# Editing a minibinder against a Streptomyces STAS domain protein

The target is a STAS domain-containing protein from Streptomyces. Its binding site combines a largely hydrophobic helical surface with loops that carry acidic and aromatic side chains.

Target sequence: MPSETDLSSSPSVHAGVHTITRAPDGDAVVAPWGEVDYDSAPLLYRAVNGLTAGDGGVVLDMADVTFMDIAGLHFLRYLRSYGEEHRRAVTTVNWGRQPQRVLTLAGSLLDEPPLGAGR

Starting minibinder, 84 residues: GEKSPDEVRAALILEFFESGASADRIALQVAEFSPGPSSGRVKRVLRRSRNKSPKEILREVAEKVSSESRSLARVLEEIADRVQ

The predicted pose of the binder on its target:
């Protein structure tokens, strides 16, 4: 009975992402919730790639993210690259404690730092 | 700080455990940190872990990375001692 999940999968948790397009020239908001990991990160990539082209920036709202691992760091780097490619300012807001600890610990680990927590 | 990359990786693994990550999730994260041959060895442990305890998984993963990362191996053994 081989299973497509013979490698153990992450714990089963609910995760998702909301996107909110503000006024025509306002920011797009990407608001993940739950755990950002290898199982859920594809949802975040799809949300960003599905954003309508526009003049406003992109706000990553972390308020409801309770956990992130290395997949979250990779997504943050991707989002930085997305903003550069599309010439959209990217800001991150409302960081919880665990994602902040991960960012702090990750420091100089990657060649290019991920997007930092909001000041 | 000015932690070495190996020390940073070990700190992240501990942080994931403290945040509730399972042995399986921790092993996957270790595989992401490991250079090619070690990554494959860690993934093999996971593929063959269906009837292994979290403690056994973590100790086997620690053994597979020990020649390349003392910090990861030590953190994995520490975590293994704490799981039930």
């Amino acid at each position: 009975m081989p299973s497509e999940t013979d490698l153990s999968s992450s714990p089963s948790v609910h995760a998702g992402v909301h996107t909110i397009t503000r006024a025509p020239d306002g920011d797009a908001v990407v608001a993940p919730w739950g755990e950002v990991d290898y199982d859920s990160a594809p949802l975040l990539y799809r949300a960003v790639n599905g954003l309508t082209a526009g003049d406003g920036g992109v706000v990553l709202d972390m308020a409801d993210v309770t956990f992130m691992d290395i997949a979250g760091l990779h997504f943050l780097r991707y989002l930085r690259s997305y903003g550069e490619e599309h010439r959209r300012a990217v800001t991150t807001v409302n960081w919880g404690r665990q994602p902040q600890r991960v960012l702090t610990l990750a420091g100089s680990l990657l060649d290019e730092p991920p997007l930092g927590a909001g000041r | 700080g000015e932690k070495s990359p190996d020390e940073v990786r070990a700190a992240l693994i501990l942080e994931f455990f403290e945040s509730g990550a399972s042995a399986d999730r921790i092993a996957l994260q270790v595989a992401e940190f490991s250079p090619g041959p070690s990554s494959g060895r860690v993934k093999r442990v996971l593929r063959r872990s269906r009837n292994k305890s979290p403690k056994e998984i973590l100790r086997e993963v620690a053994e597979k990375v020990s020649s390349e990362s003392r910090s990861l191996a030590r953190v994995l053994e520490e975590i293994a001692d704490r799981v039930q």

The binder's first helix lies against target Val102, Leu105 and Leu109, while its second reaches Glu35, Asp37, Asp69 and Ile70. All structures and outcomes here come from computational prediction, and none is measured. Each candidate is made from, and compared with, the best design so far, called the reference.

## L12F, R25E and R47K

Binder Leu12 rests against target Val102 and Leu105. Binder Arg25 forms salt bridges with target Glu35 and Asp37 and touches Phe67, while binder Arg47 has no stable contact. With L12F, R25E and R47K, predicted affinity is far lower, and no reliable binding pose emerges. Glutamate may repel the acidic loop and phenylalanine may crowd the helical surface, but their effects are not separated.

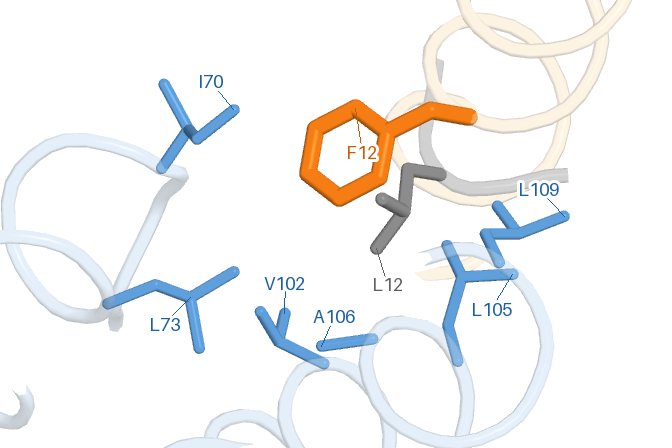
L12F, with the old side chain gray, the new one orange, and target residues including Val102 and Leu105 blue. Only one of the repeated predictions is pictured each time, with dashes for its possible hydrogen bonds; the description keeps to bonds found in a majority of the models.

## R47K

R47K alone swaps one positive side chain for another in binder helix 3, where the arginine has no regular target partner. Predicted affinity is essentially unchanged, and the edit is not kept. The lysine also finds no partner, which points to L12F, R25E or both as the cause of the previous drop.

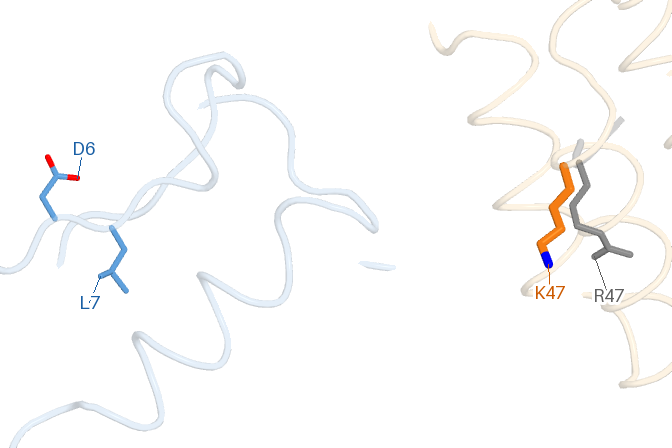
R47K, shown with target Asp6 and Leu7.

## A11I, S22Y and R47L

A11I enlarges a helix 1 residue that only grazes target Leu105, while S22Y and R47L replace residues without stable contacts. This candidate has far lower predicted affinity. Binder Ile11 now rests on target Leu105 and binder Glu15 loses its contact there, among other shifts. The contacts do not explain so large a drop.

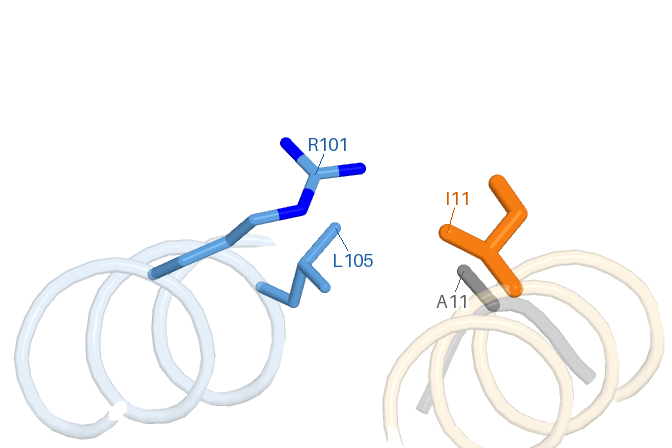
A11I, shown with target Arg101 and Leu105.

## S19A

Binder Ser19, in helix 1, touches target Phe67 and hydrogen-bonds to Gln98. Removing its hydroxyl with S19A leaves predicted affinity about the same, so the reference stands. Alanine still lies against Phe67 and Gln98, suggesting that the hydrogen bond contributes little.

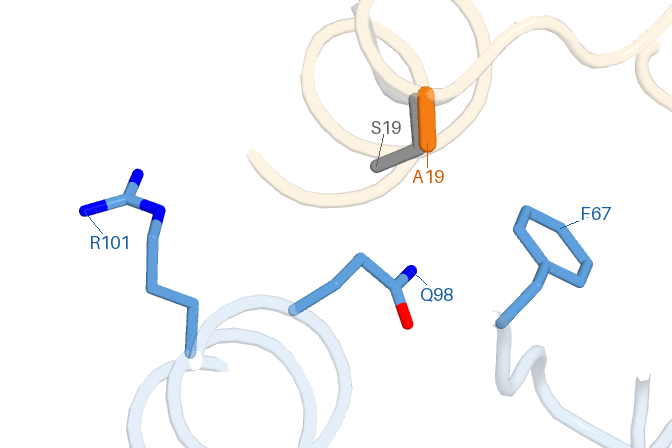
S19A, shown with target Phe67, Gln98 and Arg101.

## R25K

R25K replaces the helix 2 arginine that pairs with target Glu35 and Asp37 and leans on Phe67. Predicted affinity is similar, and the starting design remains the reference. Lysine preserves the salt bridges but not the Phe67 contact, which therefore appears dispensable at this position.

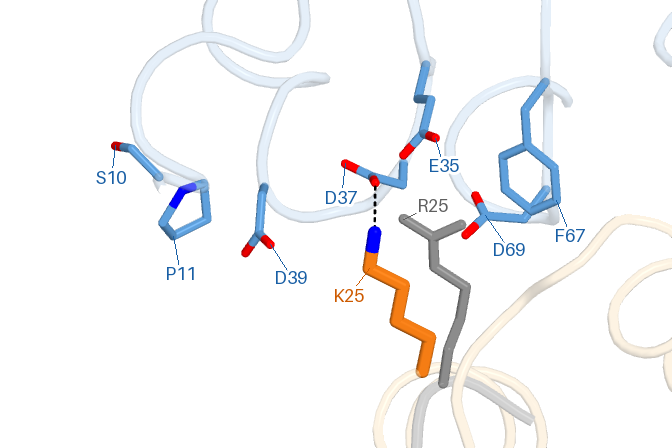
R25K, with target residues including Glu35, Asp37 and Phe67.

## Q29N

Binder Gln29, in helix 2, sits against target Asp69 and Ile70, hydrogen-bonding to the former and to the backbone of the latter. Q29N shortens it by one methylene group. Predicted affinity is higher, and this candidate becomes the reference.

Asparagine makes the same contacts. Elsewhere, binder Leu12 gains target Ala106 and binder Leu28 gains target Tyr38, while binder Phe16 loses target Ile70 and binder Ser19 loses its hydrogen bond. The shorter amide may let the helices settle more favorably.

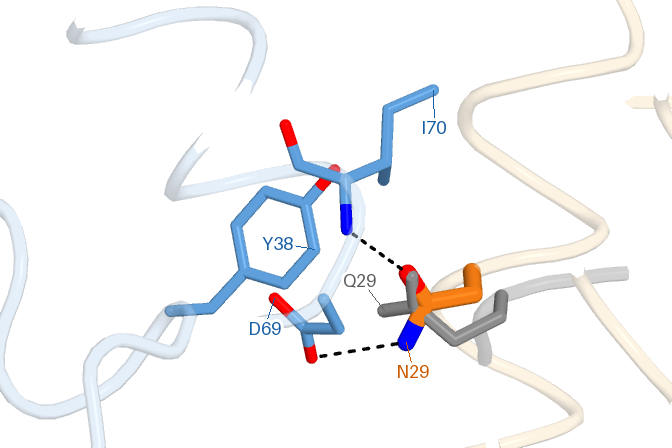
Q29N, shown with target Tyr38, Asp69 and Ile70.

## R25Q

In the new reference, binder Arg25 forms salt bridges with target Asp37 and Asp39. R25Q removes the charge with no appreciable change in predicted affinity, and is not carried forward. Glutamine hydrogen-bonds to Asp37, and binder Phe16 picks up target Phe67. A neutral hydrogen-bond donor seems sufficient beside this acidic loop.

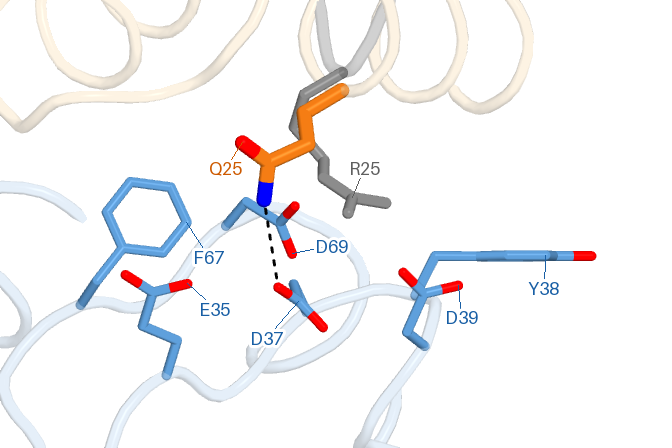
R25Q, with target residues including Glu35, Asp37 and Asp39.

## F16Y

F16Y adds a hydroxyl to the helix 1 ring that contacts target Asp69 and Val102. The result is far lower predicted affinity. Tyrosine touches target Phe67 and Asp69 and hydrogen-bonds to the Ile70 backbone, but leaves Val102, and binder Asn29 no longer packs against target Ile70. Accommodating the hydroxyl probably costs more in packing than the new bond returns.

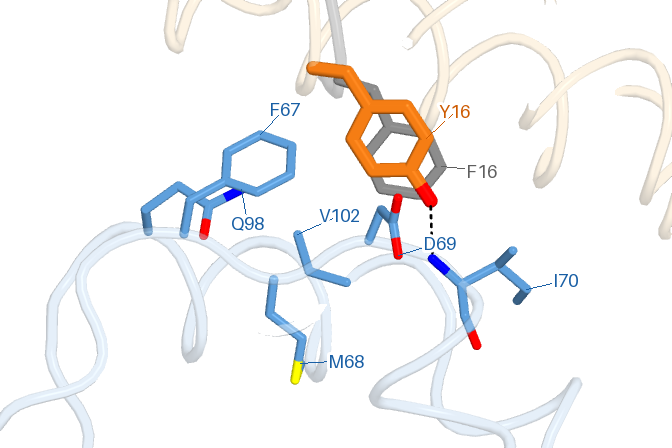
F16Y, with target residues including Phe67, Asp69, Ile70 and Val102.

## R9V, E15D and R25V

Binder Arg9 touches target Leu109, binder Glu15 pairs with target Arg101 and lies along Leu105, and binder Arg25 engages the acidic loop. With R9V, E15D and R25V, predicted affinity is lower.

Binder Val9 keeps the Leu109 contact. Binder Asp15 retains the salt bridge and hydrogen-bonds to target Gln98 but no longer reaches Leu105, while binder Val25 only brushes target Phe67 and Asp69. The shorter reach at position 15 or the lost polar contacts at 25 could be responsible.

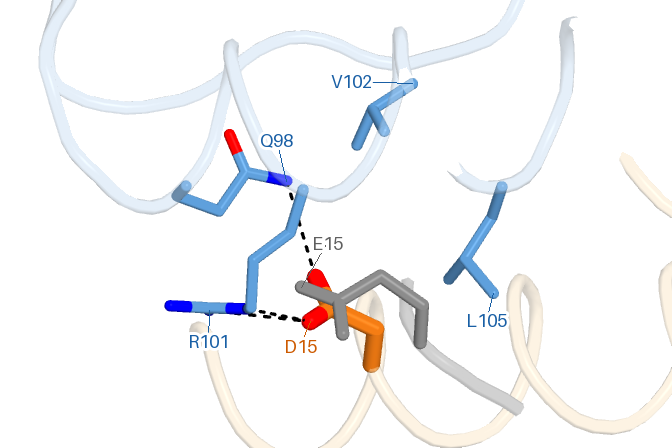
E15D, shown with target Gln98, Arg101, Val102 and Leu105.

## E32L, L46R and Q84N

Binder Glu32, in helix 2, lies against target Tyr38 and Ile70. The binder's Leu46, in helix 3, and terminal Gln84 have no stable contacts. Together, E32L, L46R and Q84N give higher predicted affinity, and all three join Q29N in the reference.

Binder Leu32 covers the same target residues and adds a backbone hydrogen bond to target His74, while binder Arg46 forms a salt bridge with target Asp39. Binder Phe16 regains target Ile70 and binder Val42 meets target Tyr38, although binder Arg9 leaves target Leu109. Both the nonpolar packing and the charge pair plausibly help, but neither is tested alone.

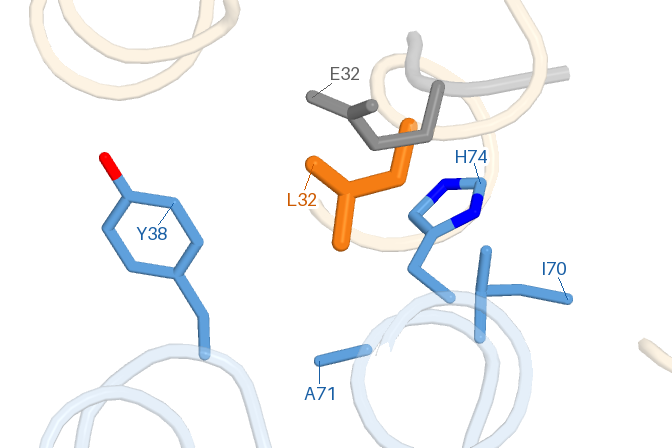
E32L, shown with target Tyr38, Ile70, Ala71 and His74.

## V8I, R25K and S49A

Here binder Val8 touches target Leu109, binder Arg25 engages target Glu35, Asp37 and Phe67, and binder Ser49 has no regular partner. After V8I, R25K and S49A, predicted affinity is about level, and the reference stays. Isoleucine additionally reaches target Ala106, and lysine preserves the arginine's contacts. These conservative edits appear to be tolerated without net benefit.

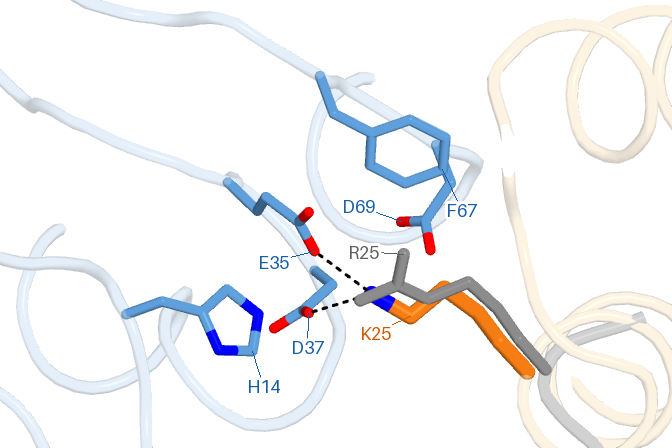
R25K, with target residues including Glu35, Asp37, Phe67 and Asp69.

## V8L, L32V and R46A

V8L alters the residue beside target Leu109, L32V shortens the one contacting target Tyr38, Ile70 and His74, and R46A removes the partner of target Asp39. Predicted affinity is far lower.

Binder Leu8 still touches target Leu109, but binder Val32 retains only target Tyr38. The Asp39 salt bridge disappears, as does the contact from binder Val42. Losing much of what the reference had gained is the likely cause, although each edit's share is unknown.

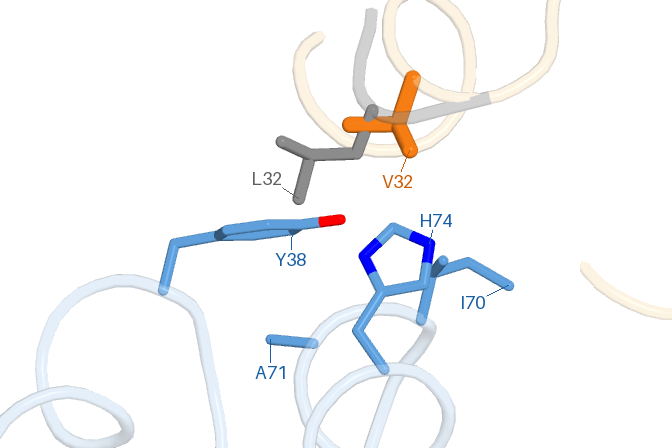
L32V, shown with target Tyr38, Ile70, Ala71 and His74.

## P5K, V8I and L28E

Target Leu109 is grazed by binder Pro5 and contacted by binder Val8, while binder Leu28 rests on target Tyr38. Combining P5K, V8I and L28E lowers predicted affinity.

Binder Lys5 has no stable contact, and binder Ile8 adds target Ala106. Binder Glu28 stays on Tyr38, but the hydrogen bond to target His74 and the salt bridge to Asp39 are lost. Since V8I is tolerated in an earlier combination, negative charge near the acidic loop is a plausible cause, though P5K may contribute.

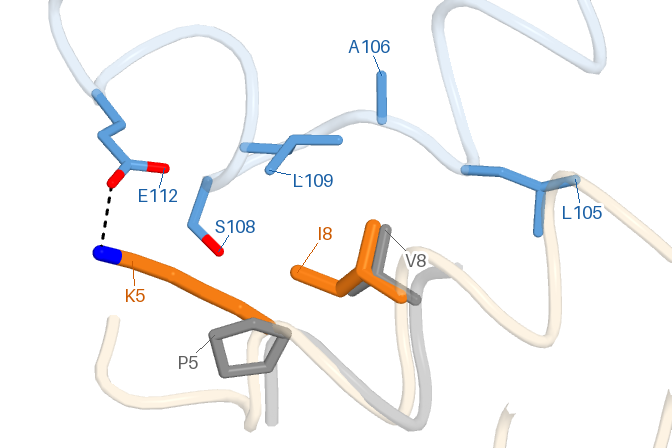
V8I and P5K, with target residues including Ala106 and Leu109.

## R48E, S53P and S71P

R48E, S53P and S71P fall in binder helix 3, a loop and helix 5, at positions with no consistent target contact. Predicted affinity barely moves, and none is retained. The new residues also stay clear of the target, which probably accounts for the result.

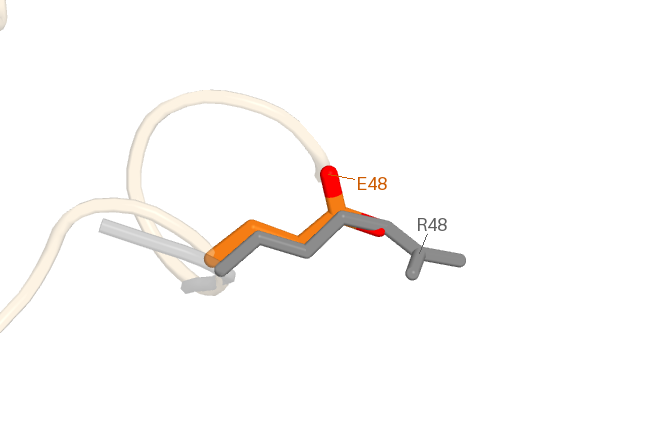
R48E, with no target residue close enough to be drawn.

## F16R, N29Y and V42W

Binder Phe16 contacts target Asp69, Ile70 and Val102, binder Asn29 hydrogen-bonds to target Asp69 and Ile70, and binder Val42 touches target Tyr38. With F16R, N29Y and V42W, predicted affinity is far lower, and the binder cannot be placed with confidence. Burying a charge, losing the amide and adding bulky rings could each disrupt the fit.

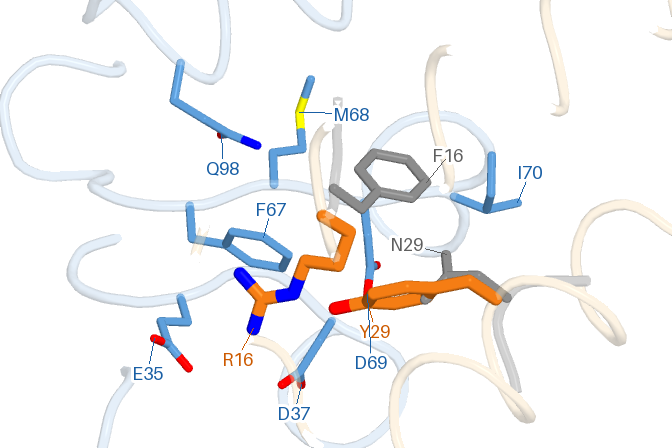
F16R and N29Y laid onto the earlier design's pose, with target residues including Phe67, Asp69 and Ile70.

## V45I

V45I slightly enlarges a helix 3 residue that has no lasting contact with the target. Predicted affinity is effectively unchanged, and the edit is not kept. Isoleucine makes no stable contact either, so the extra carbon presumably adds nothing to the interface.

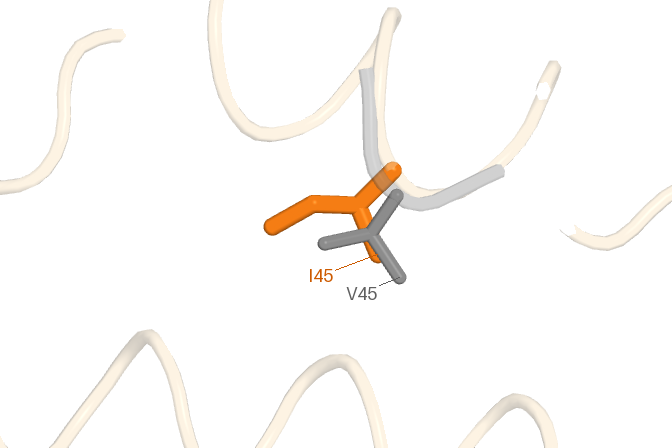
V45I, with no target residue near enough to be shown.

## The design with Q29N, E32L, L46R and Q84N

The best design overall carries these four edits. Its predicted affinity is far higher than that of the starting design, and its interface is modelled with confidence.

Final sequence: GEKSPDEVRAALILEFFESGASADRIALNVALFSPGPSSGRVKRVRRRSRNKSPKEILREVAEKVSSESRSLARVLEEIADRVN

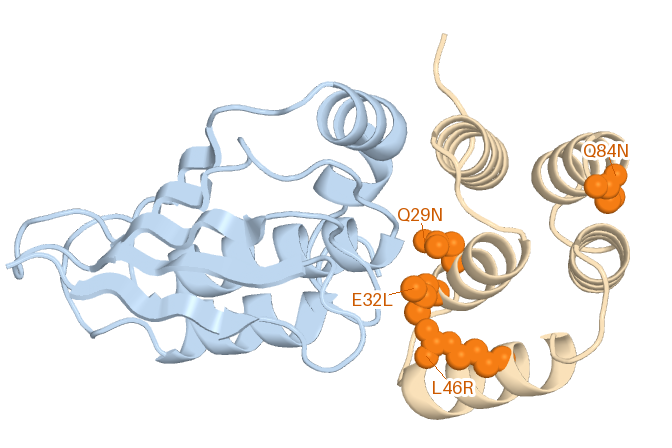
The whole final complex, with the target pale blue, the binder pale orange, and side chains that differ from the start as orange spheres.

## What the target wants from a binder

On binder helix 1, the predictions favor hydrophobic side chains facing target Ile70, Leu73, Val102, Leu105, Ala106 and Leu109: valine or isoleucine at position 8, leucine at 12 and phenylalanine at 16. Beside them, binder Glu15 pairs with target Arg101, and either serine or alanine suits position 19.

On helices 2 and 3, they favor asparagine over glutamine at position 29, hydrogen-bonding to target Asp69 and the Ile70 backbone. Binder Leu28, Leu32 and Val42 gather around target Tyr38, and binder Arg46 meets target Asp39, although the support for these comes only from combined edits. Binder position 25 accepts arginine, lysine or glutamine, all able to donate hydrogen bonds to the acidic loop.

The clearest thing to avoid is tyrosine at binder position 16. With less certainty, the predictions also disfavor acidic residues at 25 or 28, shorter side chains at 15, 32 or 46, valine at 25, and bulky aromatic rings at 12, 29 or 42.